# Fitting a minibinder to a Halalkaliarchaeum FMN-binding domain protein

The site on this FMN-binding domain protein from Halalkaliarchaeum posed a mixed chemical problem. It consisted mostly of loops, with nonpolar side chains next to acidic ones and to backbone groups available for hydrogen bonding. A binder had to cover the greasy surface while accommodating its polar neighbors. All structures and shifts in binding described here were computed, and none was checked by experiment.

Target sequence: MTDRPPSVGNEMSESDARSLLDHSFTGVLSMAAGSQGYGLPMSYQYDREENRIVVGFVNGPGSKKEAFVKAGAEVTMTVYNYEDVDVWESAVATGTLSPINGNAIPEEFVPVFFTRDPESADEKQWSDLDDWEREWYEIRVTDVSGRHSGRAPRRD

Starting 68-residue minibinder: PSWKEVLEALAQRAIDEALKPEPDVYETNRLIIEFLLFIQRNSYLMEGESDRAFVKQQKRRIWRALLR

In silico complex, binder last:
């Protein structure tokens, strides 16, 4: 075990870590190919009932993700809120990545896009929102851990 | 208004934009983000099973509007 003692951290219960995943909507998907790492901000939906995280990869020219996005790869999804020196929480979900088709997407997934400003946006790009042009994947979660300061971030 | 009333109104704004004959996709995304940020920021009010079910139902309303 290479864990360092945290300076200000308490282990989060599994239930609380899953709740943080459930209430967040973006995180960093971390992947590896050999010794090379790749972190990608992603819109996601945690399906608590099926214990999986659903993401959609948008196709685009020159994407690096093809070398990393492979069925069966072990990946992590990291989410956190850091509000003040002693007001923070974080969760890391670990699991295996698998492609899914559109009928397996949870009906409560409300995706967001990392859009450019409207003057640079192509209307054709956006007319495809209702299409299945995304490559849909699930992360079957095998472990969820989290840490917190002892005071939850205020969200008002 | 209660948090449920606020969340329902935020969902409706996103739905109304998405269902326009020619939706402004930037505005739809902005309204969705406002809805999701409200959930994130007010999650401490949403701890009960019936509360989580209500949140899930509002998300489902938006999802269905996006799929039409």
């Amino acid at each position: 075990m290479t864990d360092r003692p945290p300076s200000v951290g308490n282990e989060m219960s599994e239930s609380d870590a899953r709740s943080l995943l459930d209430h967040s909507f973006t995180g960093v998907l971390s992947m590896a190919a050999g010794s090379q790492g790749y972190g990608l901000p992603m819109s996601y939906q945690y399906d608590r009932e099926e214990n999986r995280i659903v993401v959609g990869f948008v196709n685009g020219p020159g994407s690096k993700k093809e070398a990393f996005v492979k069925a069966g790869a072990e990946v992590t999804m990291t989410v956190y809120n850091y509000e003040d020196v002693d007001v923070w929480e974080s969760a890391v979900a670990t699991g295996t990545l698998s492609p899914i088709n559109g009928n397996a997407i949870p009906e409560e997934f409300v995706p967001v896009f990392f859009t450019r400003d409207p003057e640079s946006a192509d209307e054709k790009q956006w007319s495809d929102l209702d299409d299945w042009e995304r490559e849909w994947y699930e992360i079957r979660v095998t472990d969820v851990s989290g840490r917190h300061s002892g005071r939850a971030p205020r969200r008002d | 208004p209660s948090w449920k009333e606020v969340l329902e109104a935020l969902a409706q704004r996103a739905i109304d934009e998405a269902l326009k004959p020619e939706p402004d996709v930037y505005e739809t995304n902005r309204l969705i983000i406002e809805f999701l940020l409200f959930i994130q920021r007010n999650s401490y009010l949403m701890e009960g099973e019936s509360d989580r079910a209500f949140v899930k139902q509002q998300k489902r309303r938006i999802w269905r509007a996006l799929l039409r």

In the starting model, the binder's second helix lay across target Phe25, Val110, Val112, Phe113 and Trp126, while its third helix faced target Glu107 and Glu108. Each candidate was compared with the parent sequence, meaning the best design up to that point. All changes were made in the binder.

## Ser2Thr

Ser2Thr was predicted to be harmless but brought no gain, so the parent sequence stayed. Neither side chain at this loop position held a lasting contact with the target. Elsewhere, binder Val25 lost touch with target Leu129 at no evident cost.

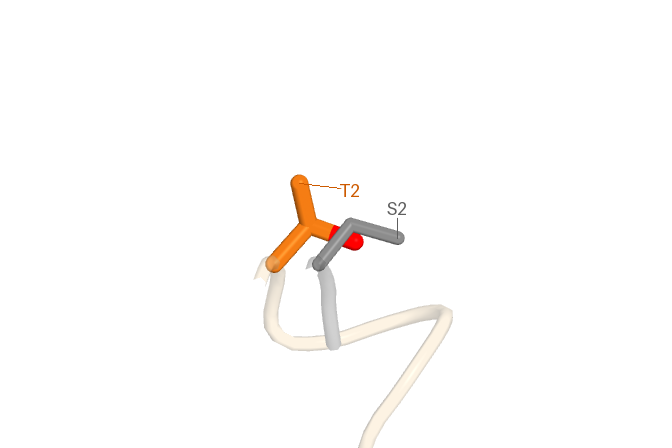
Ser2Thr, with no target residue near enough to draw; close-ups show the old side chain in gray, the new one in orange and target residues in blue. Each close-up shows one of several predicted models, with close polar atoms joined by dashes; the description keeps to bonds found in a majority of the models.

## Leu36Gln/Leu67Arg

Together, Leu36Gln/Leu67Arg were predicted to be helpful, and the candidate became the parent sequence. In the second helix, Gln36 kept the leucine's contact with target Phe25 and added a hydrogen bond to the backbone of target Val110, which a hydrocarbon side chain cannot make. In the third helix, Arg67 reached target Leu129, whereas Leu67 had had no regular partner.

The binder also shifted, losing the hydrogen bond from its Gln40 to target Asn81 and the contacts of its Val25 and Lys59 with target Leu129 and Val110, respectively. The new backbone bond was a plausible contributor, but neither change could be credited alone.

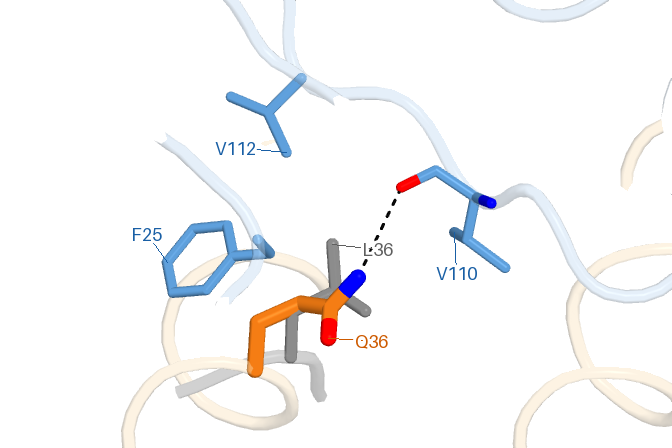
Leu36Gln beside target Phe25, Val110 and Val112.

## Lys56His

Lys56His, in the third helix, was predicted to be very harmful and was dropped. The lysine had formed a salt bridge with target Glu49 and rested against target Glu108, whereas the histidine candidate could not be placed reliably. A shorter, mostly neutral side chain may have served this acidic patch less well in this sequence, though no dependable structure showed it.

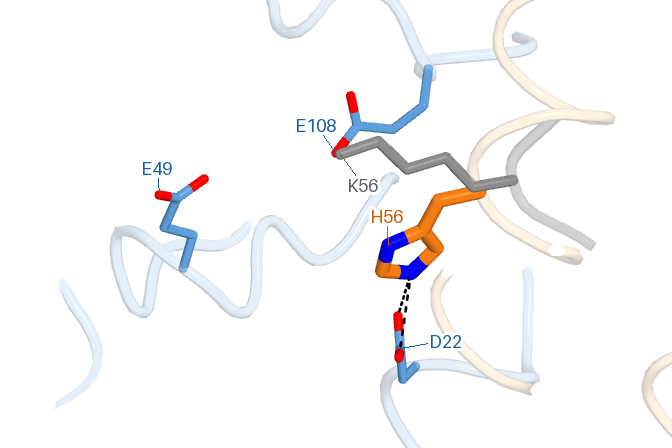
Lys56His with target Asp22, Glu49 and Glu108.

## Lys56Thr

The prediction for Lys56Thr was also strongly harmful, and the lysine stayed. No convincing bound arrangement emerged. Threonine lacks the length and charge for a salt bridge to target Glu49 and is less suited to a helix, so more than one cause was possible.

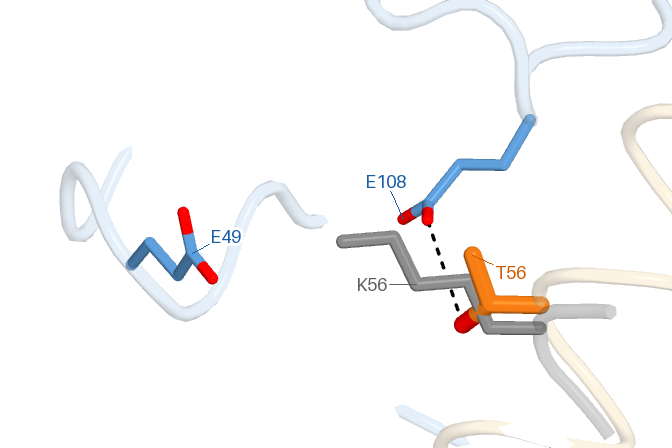
Lys56Thr near target Glu49 and Glu108.

## Val25Asn

Val25Asn, in the second helix, was predicted to be harmful and was not kept. Valine had leaned on target Trp126, while asparagine found no stable partner, suggesting that a small amide was a poor substitute beside the indole ring. Binder Asn29 and Ile32 gained contact with target Val112, and binder Ile39 replaced Leu37 against target Phe25, but these adjustments did not compensate.

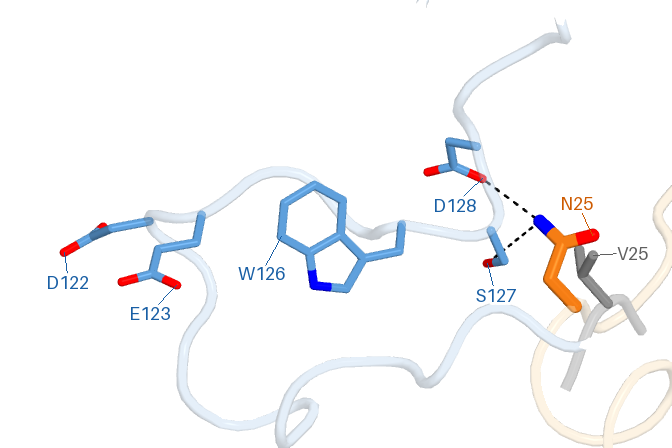
Val25Asn with target Asp122, Glu123, Trp126, Ser127 and Asp128.

## Asn29Thr/Arg41Met

The pair Asn29Thr/Arg41Met was predicted to be severely harmful and was discarded. In the parent's second helix, Asn29 had rested on target Trp126 and Arg41 had only grazed target Glu83. The candidate had no trustworthy placement, and the effects of its two changes could not be separated.

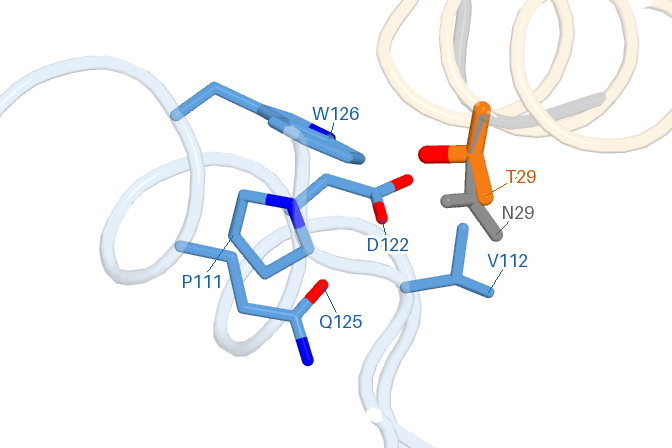
Asn29Thr laid onto the parent's pose, with target Pro111, Val112, Asp122, Gln125 and Trp126.

## Arg41Gln/Ser43Thr

Arg41Gln/Ser43Thr came out as harmless in the prediction, without displacing the parent sequence. Both changes lay in the second helix. Gln41 gave up the arginine's marginal contact with target Glu83, and Thr43 sat against target His23 as serine had. Binder Gln40 regained its hydrogen bond to target Asn81, with no net benefit.

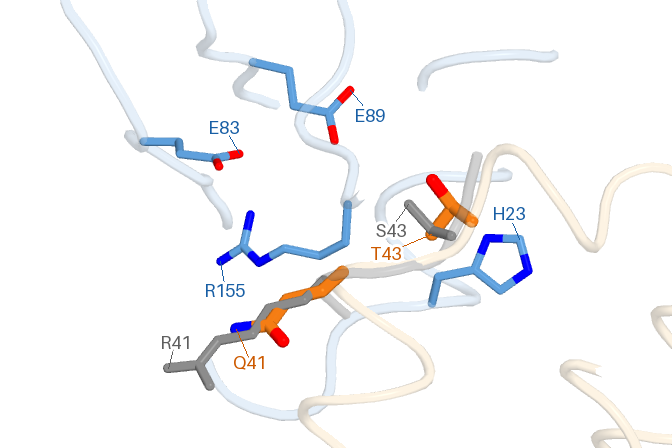
Arg41Gln/Ser43Thr with target His23, Glu83, Glu89 and Arg155.

## Asn29Met

Asn29Met was predicted to be very harmful, so asparagine remained. The methionine lay against target Phe113 instead of Trp126, and the binder moved. Binder Ile32 and Ile33 came off target Val110 and Val112, and binder Gln36 lost its backbone hydrogen bond. Salt bridges formed from binder Arg60 and Arg64 to target Glu108 and Glu107, but apparently could not replace the close fit of the second helix.

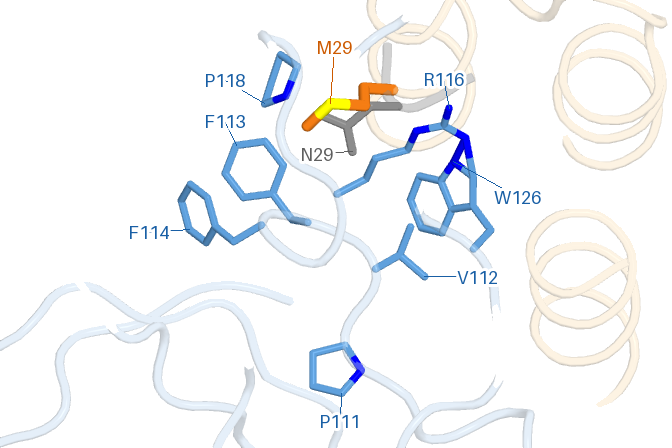
Asn29Met among target residues including Val112, Phe113, Phe114 and Trp126.

## Met46Thr

Met46Thr, in a binder loop, was predicted to be probably harmful and was set aside. Threonine preserved the methionine's contact with target His23 and added a hydrogen bond to it. The contacts therefore did not explain the likely decline.

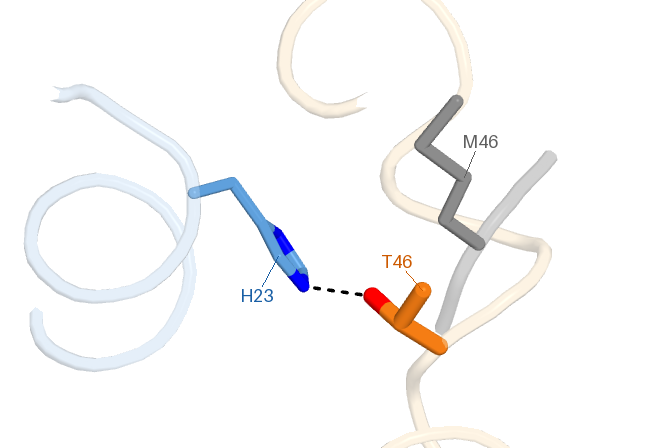
Met46Thr next to target His23.

## Asn29Ser

A harmful effect was predicted for Asn29Ser, which was not carried forward. The shorter serine only brushed target Trp126, and binder Gln36 lost its bond to the backbone of target Val110, although binder Trp63 gained contact with target Phe109. Serine may have been too small to keep the helix seated as asparagine had.

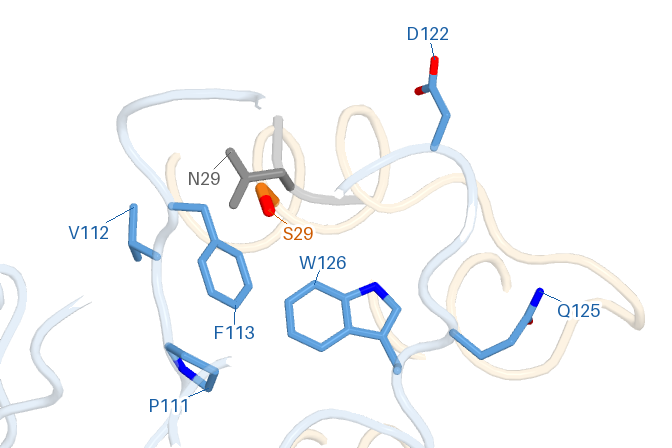
Asn29Ser with target residues including Val112, Phe113 and Trp126.

## Ile32Phe

Ile32Phe, in the second helix, was predicted to be highly harmful and was rejected. Isoleucine had touched both Val110 and Trp126 of the target, while phenylalanine kept only Val110. Binder Trp63 gained contact with that valine, but binder Ile62 left it and Gln36 lost the bond to its backbone. The larger ring probably disturbed the fit of its neighbors.

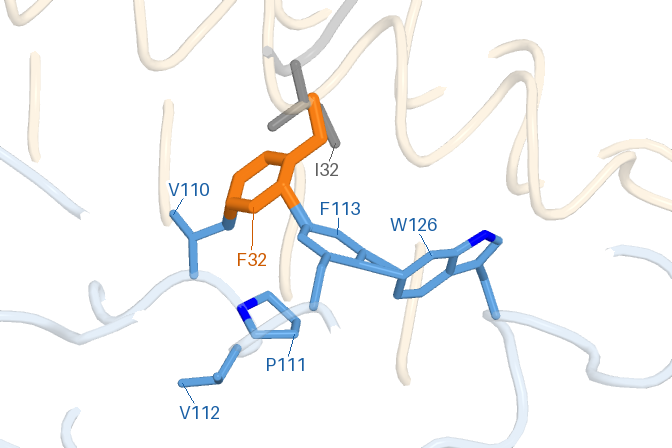
Ile32Phe with target Val110, Pro111, Val112, Phe113 and Trp126.

## Ile32Pro/Ser43Glu

Combining Ile32Pro/Ser43Glu was predicted to be very harmful, leaving the parent sequence in place. Ile32 had contacted target Val110 and Trp126, and Ser43 target His23, but the candidate gave no credible complex. Proline lacks the backbone NH that a helix uses and may have distorted it, although a cost from the glutamate could not be excluded.

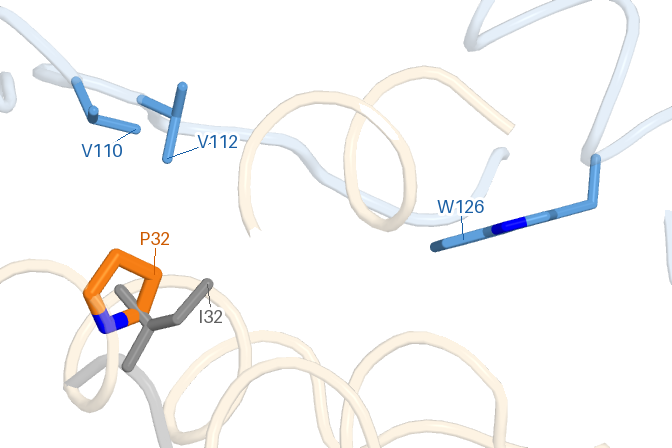
Ile32Pro near target Val110, Val112 and Trp126.

## Arg41Met/Arg60Leu

Arg41Met/Arg60Leu was predicted to be strongly harmful and went no further. Arg41 had skimmed target Glu83, and Arg60, in the third helix, had lain against target Glu108. The candidate's position on the target was uncertain. Removing positive charge opposite an acidic surface was a reasonable explanation, but neither change was tested alone.

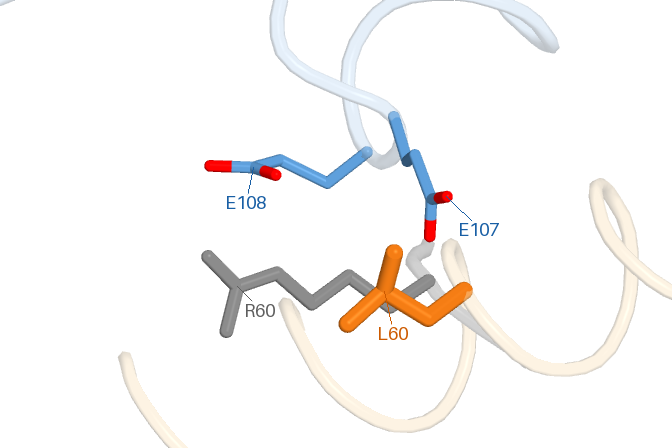
Arg60Leu facing target Glu107 and Glu108.

## Met46Gln/Lys56His

Met46Gln/Lys56His was predicted to be harmless, though with no advantage it was not adopted. Gln46 made only faint contact with target His23. His56 lacked the lysine's salt bridge but hydrogen-bonded to target Asp22 and Glu108, while binder Asn29 and Gln40 gained bonds to target Thr115 and Asn81.

Lys56His alone had fared far worse, so its effect depended on context and lysine was not indispensable. The contacts did not reveal how Gln46 made the difference.

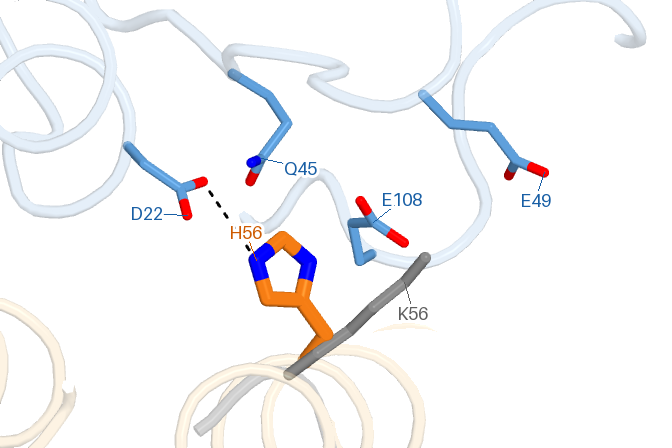
Lys56His with target Asp22, Gln45, Glu49 and Glu108.

## Ser2Thr on the Leu36Gln/Leu67Arg background

On this background, Ser2Thr was predicted to be helpful and entered the parent sequence. Once more, neither serine nor threonine engaged the target, and binder Val25 slipped off target Trp126. Nothing in these contacts accounted for the gain from a previously neutral change.

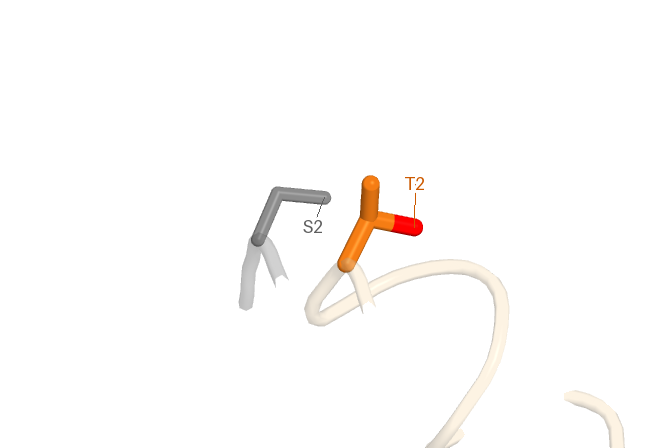
Ser2Thr, with no target residue close enough to be shown.

## Val25Gln/Arg60His

For Val25Gln/Arg60His the prediction was severely harmful, and neither change was kept. Gln25 reached target Trp126, whereas valine had only grazed target Ser127. His60 traded the arginine's contact with target Glu108 for contact with target Glu107, including a backbone hydrogen bond. Meanwhile, binder Asn29 stopped resting on target Phe113. That loss or the reduced positive charge may have outweighed the new contacts.

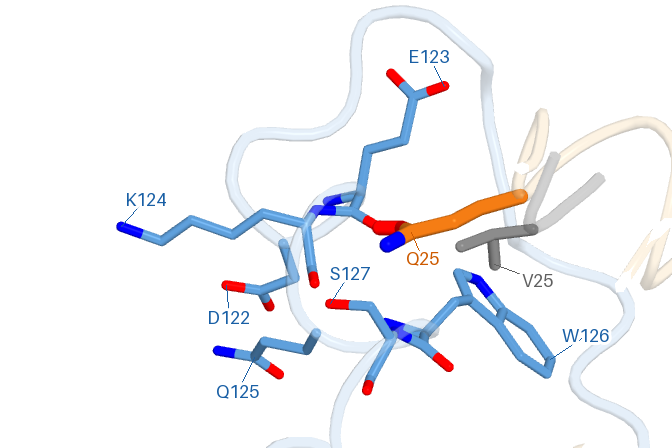
Val25Gln beside the target stretch from Asp122 to Ser127.

## Asn29Phe

Asn29Phe was predicted to be harmful and was dropped. In this parent, Asn29 had lain against target Phe113 and hydrogen-bonded to its backbone. Phenylalanine touched target Phe114 and Trp126 instead, with no way to make that bond. Since smaller and larger replacements had both fared worse, the position seemed to favor asparagine's combination of size and polarity.

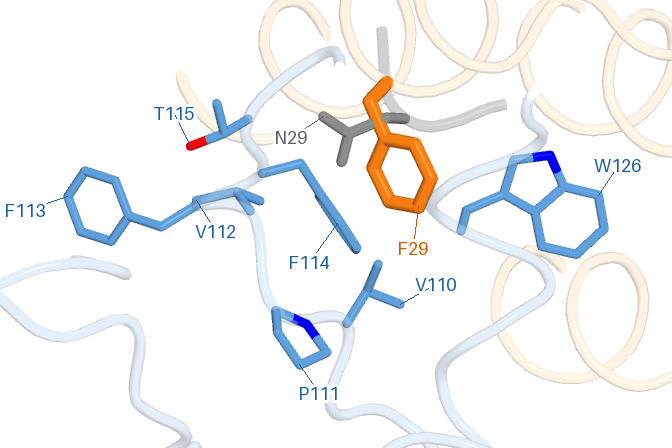
Asn29Phe among target residues including Phe113, Phe114, Thr115 and Trp126.

## Trp63Arg

Trp63Arg, in the third helix, was predicted to be helpful and gave the next parent sequence. Arginine kept the tryptophan's contact with target Glu107 and added a hydrogen bond to the backbone of target Phe109. Binder Val25 returned to target Trp126 and binder Arg60 reached target Glu107, although binder Lys56 lost its salt bridge to target Glu49. A flexible, positive hydrogen-bond donor plausibly suited this acidic loop better than a bulky ring.

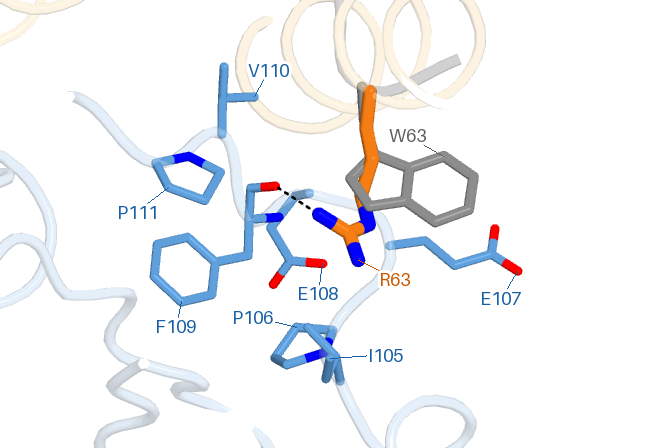
Trp63Arg along the target loop from Ile105 to Pro111.

## Lys59Glu

The charge reversal Lys59Glu was predicted to be very harmful, and the lysine was retained. From the third helix, Lys59 had rested against target Glu108, whereas the candidate had no reliable bound position. Repulsion between neighboring carboxylates was the likely cause.

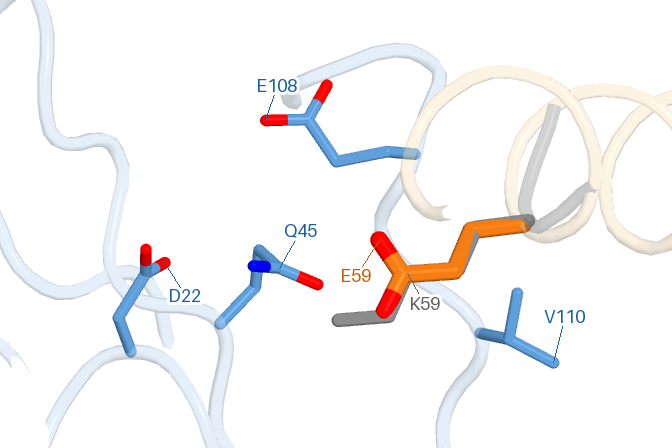
Lys59Glu laid onto the parent's pose, with target Asp22, Gln45, Glu108 and Val110.

## Ser2Thr/Leu36Gln/Trp63Arg/Leu67Arg

The best design overall carried Ser2Thr/Leu36Gln/Trp63Arg/Leu67Arg. It was predicted to be far better than the start, and its interface was modelled with confidence.

Final sequence: PTWKEVLEALAQRAIDEALKPEPDVYETNRLIIEFQLFIQRNSYLMEGESDRAFVKQQKRRIRRALRR

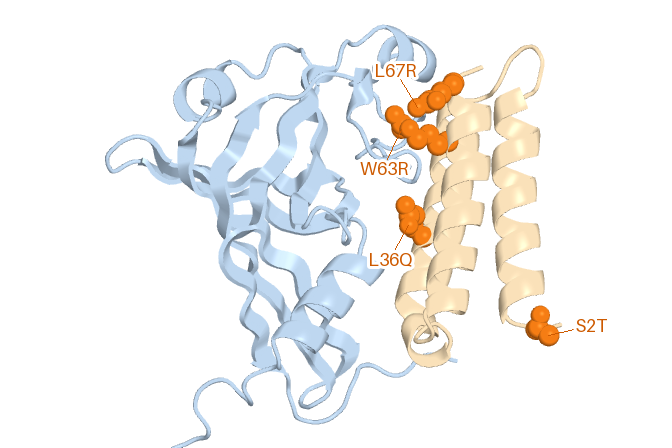
The final complex, with the target in pale blue, the binder in pale orange and side chains that differ from the start as orange spheres.

## What this target wants from a binder

Along the binder's second helix, the predictions favored compact nonpolar side chains: Val25 on target Trp126, Ile32 on target Val110, Ile33 on target Val112 and Leu37 on target Phe25, although the last two were never varied. Among these they favored amides able to reach the target's backbone, with Asn29 bonding to target Phe113 and Gln36 to target Val110. Gln36 was only introduced together with Arg67.

Along the third helix, they favored long, positive side chains at binder positions 56, 59, 60 and 63, facing target Glu107 and Glu108, with Arg63 also bonding to the backbone of target Phe109. Histidine at 56 was tolerated only alongside Gln46. Binder positions 41 and 43 accepted a pair of mild polar changes, and the benefit of Thr2 remained unexplained.

The predictions argued against an acid at binder position 59, threonine at 56, an aromatic ring or probably proline at 32, asparagine at 25, and every tested replacement of Asn29. New salt bridges did not rescue candidates that lost the second helix's fit against the target loop.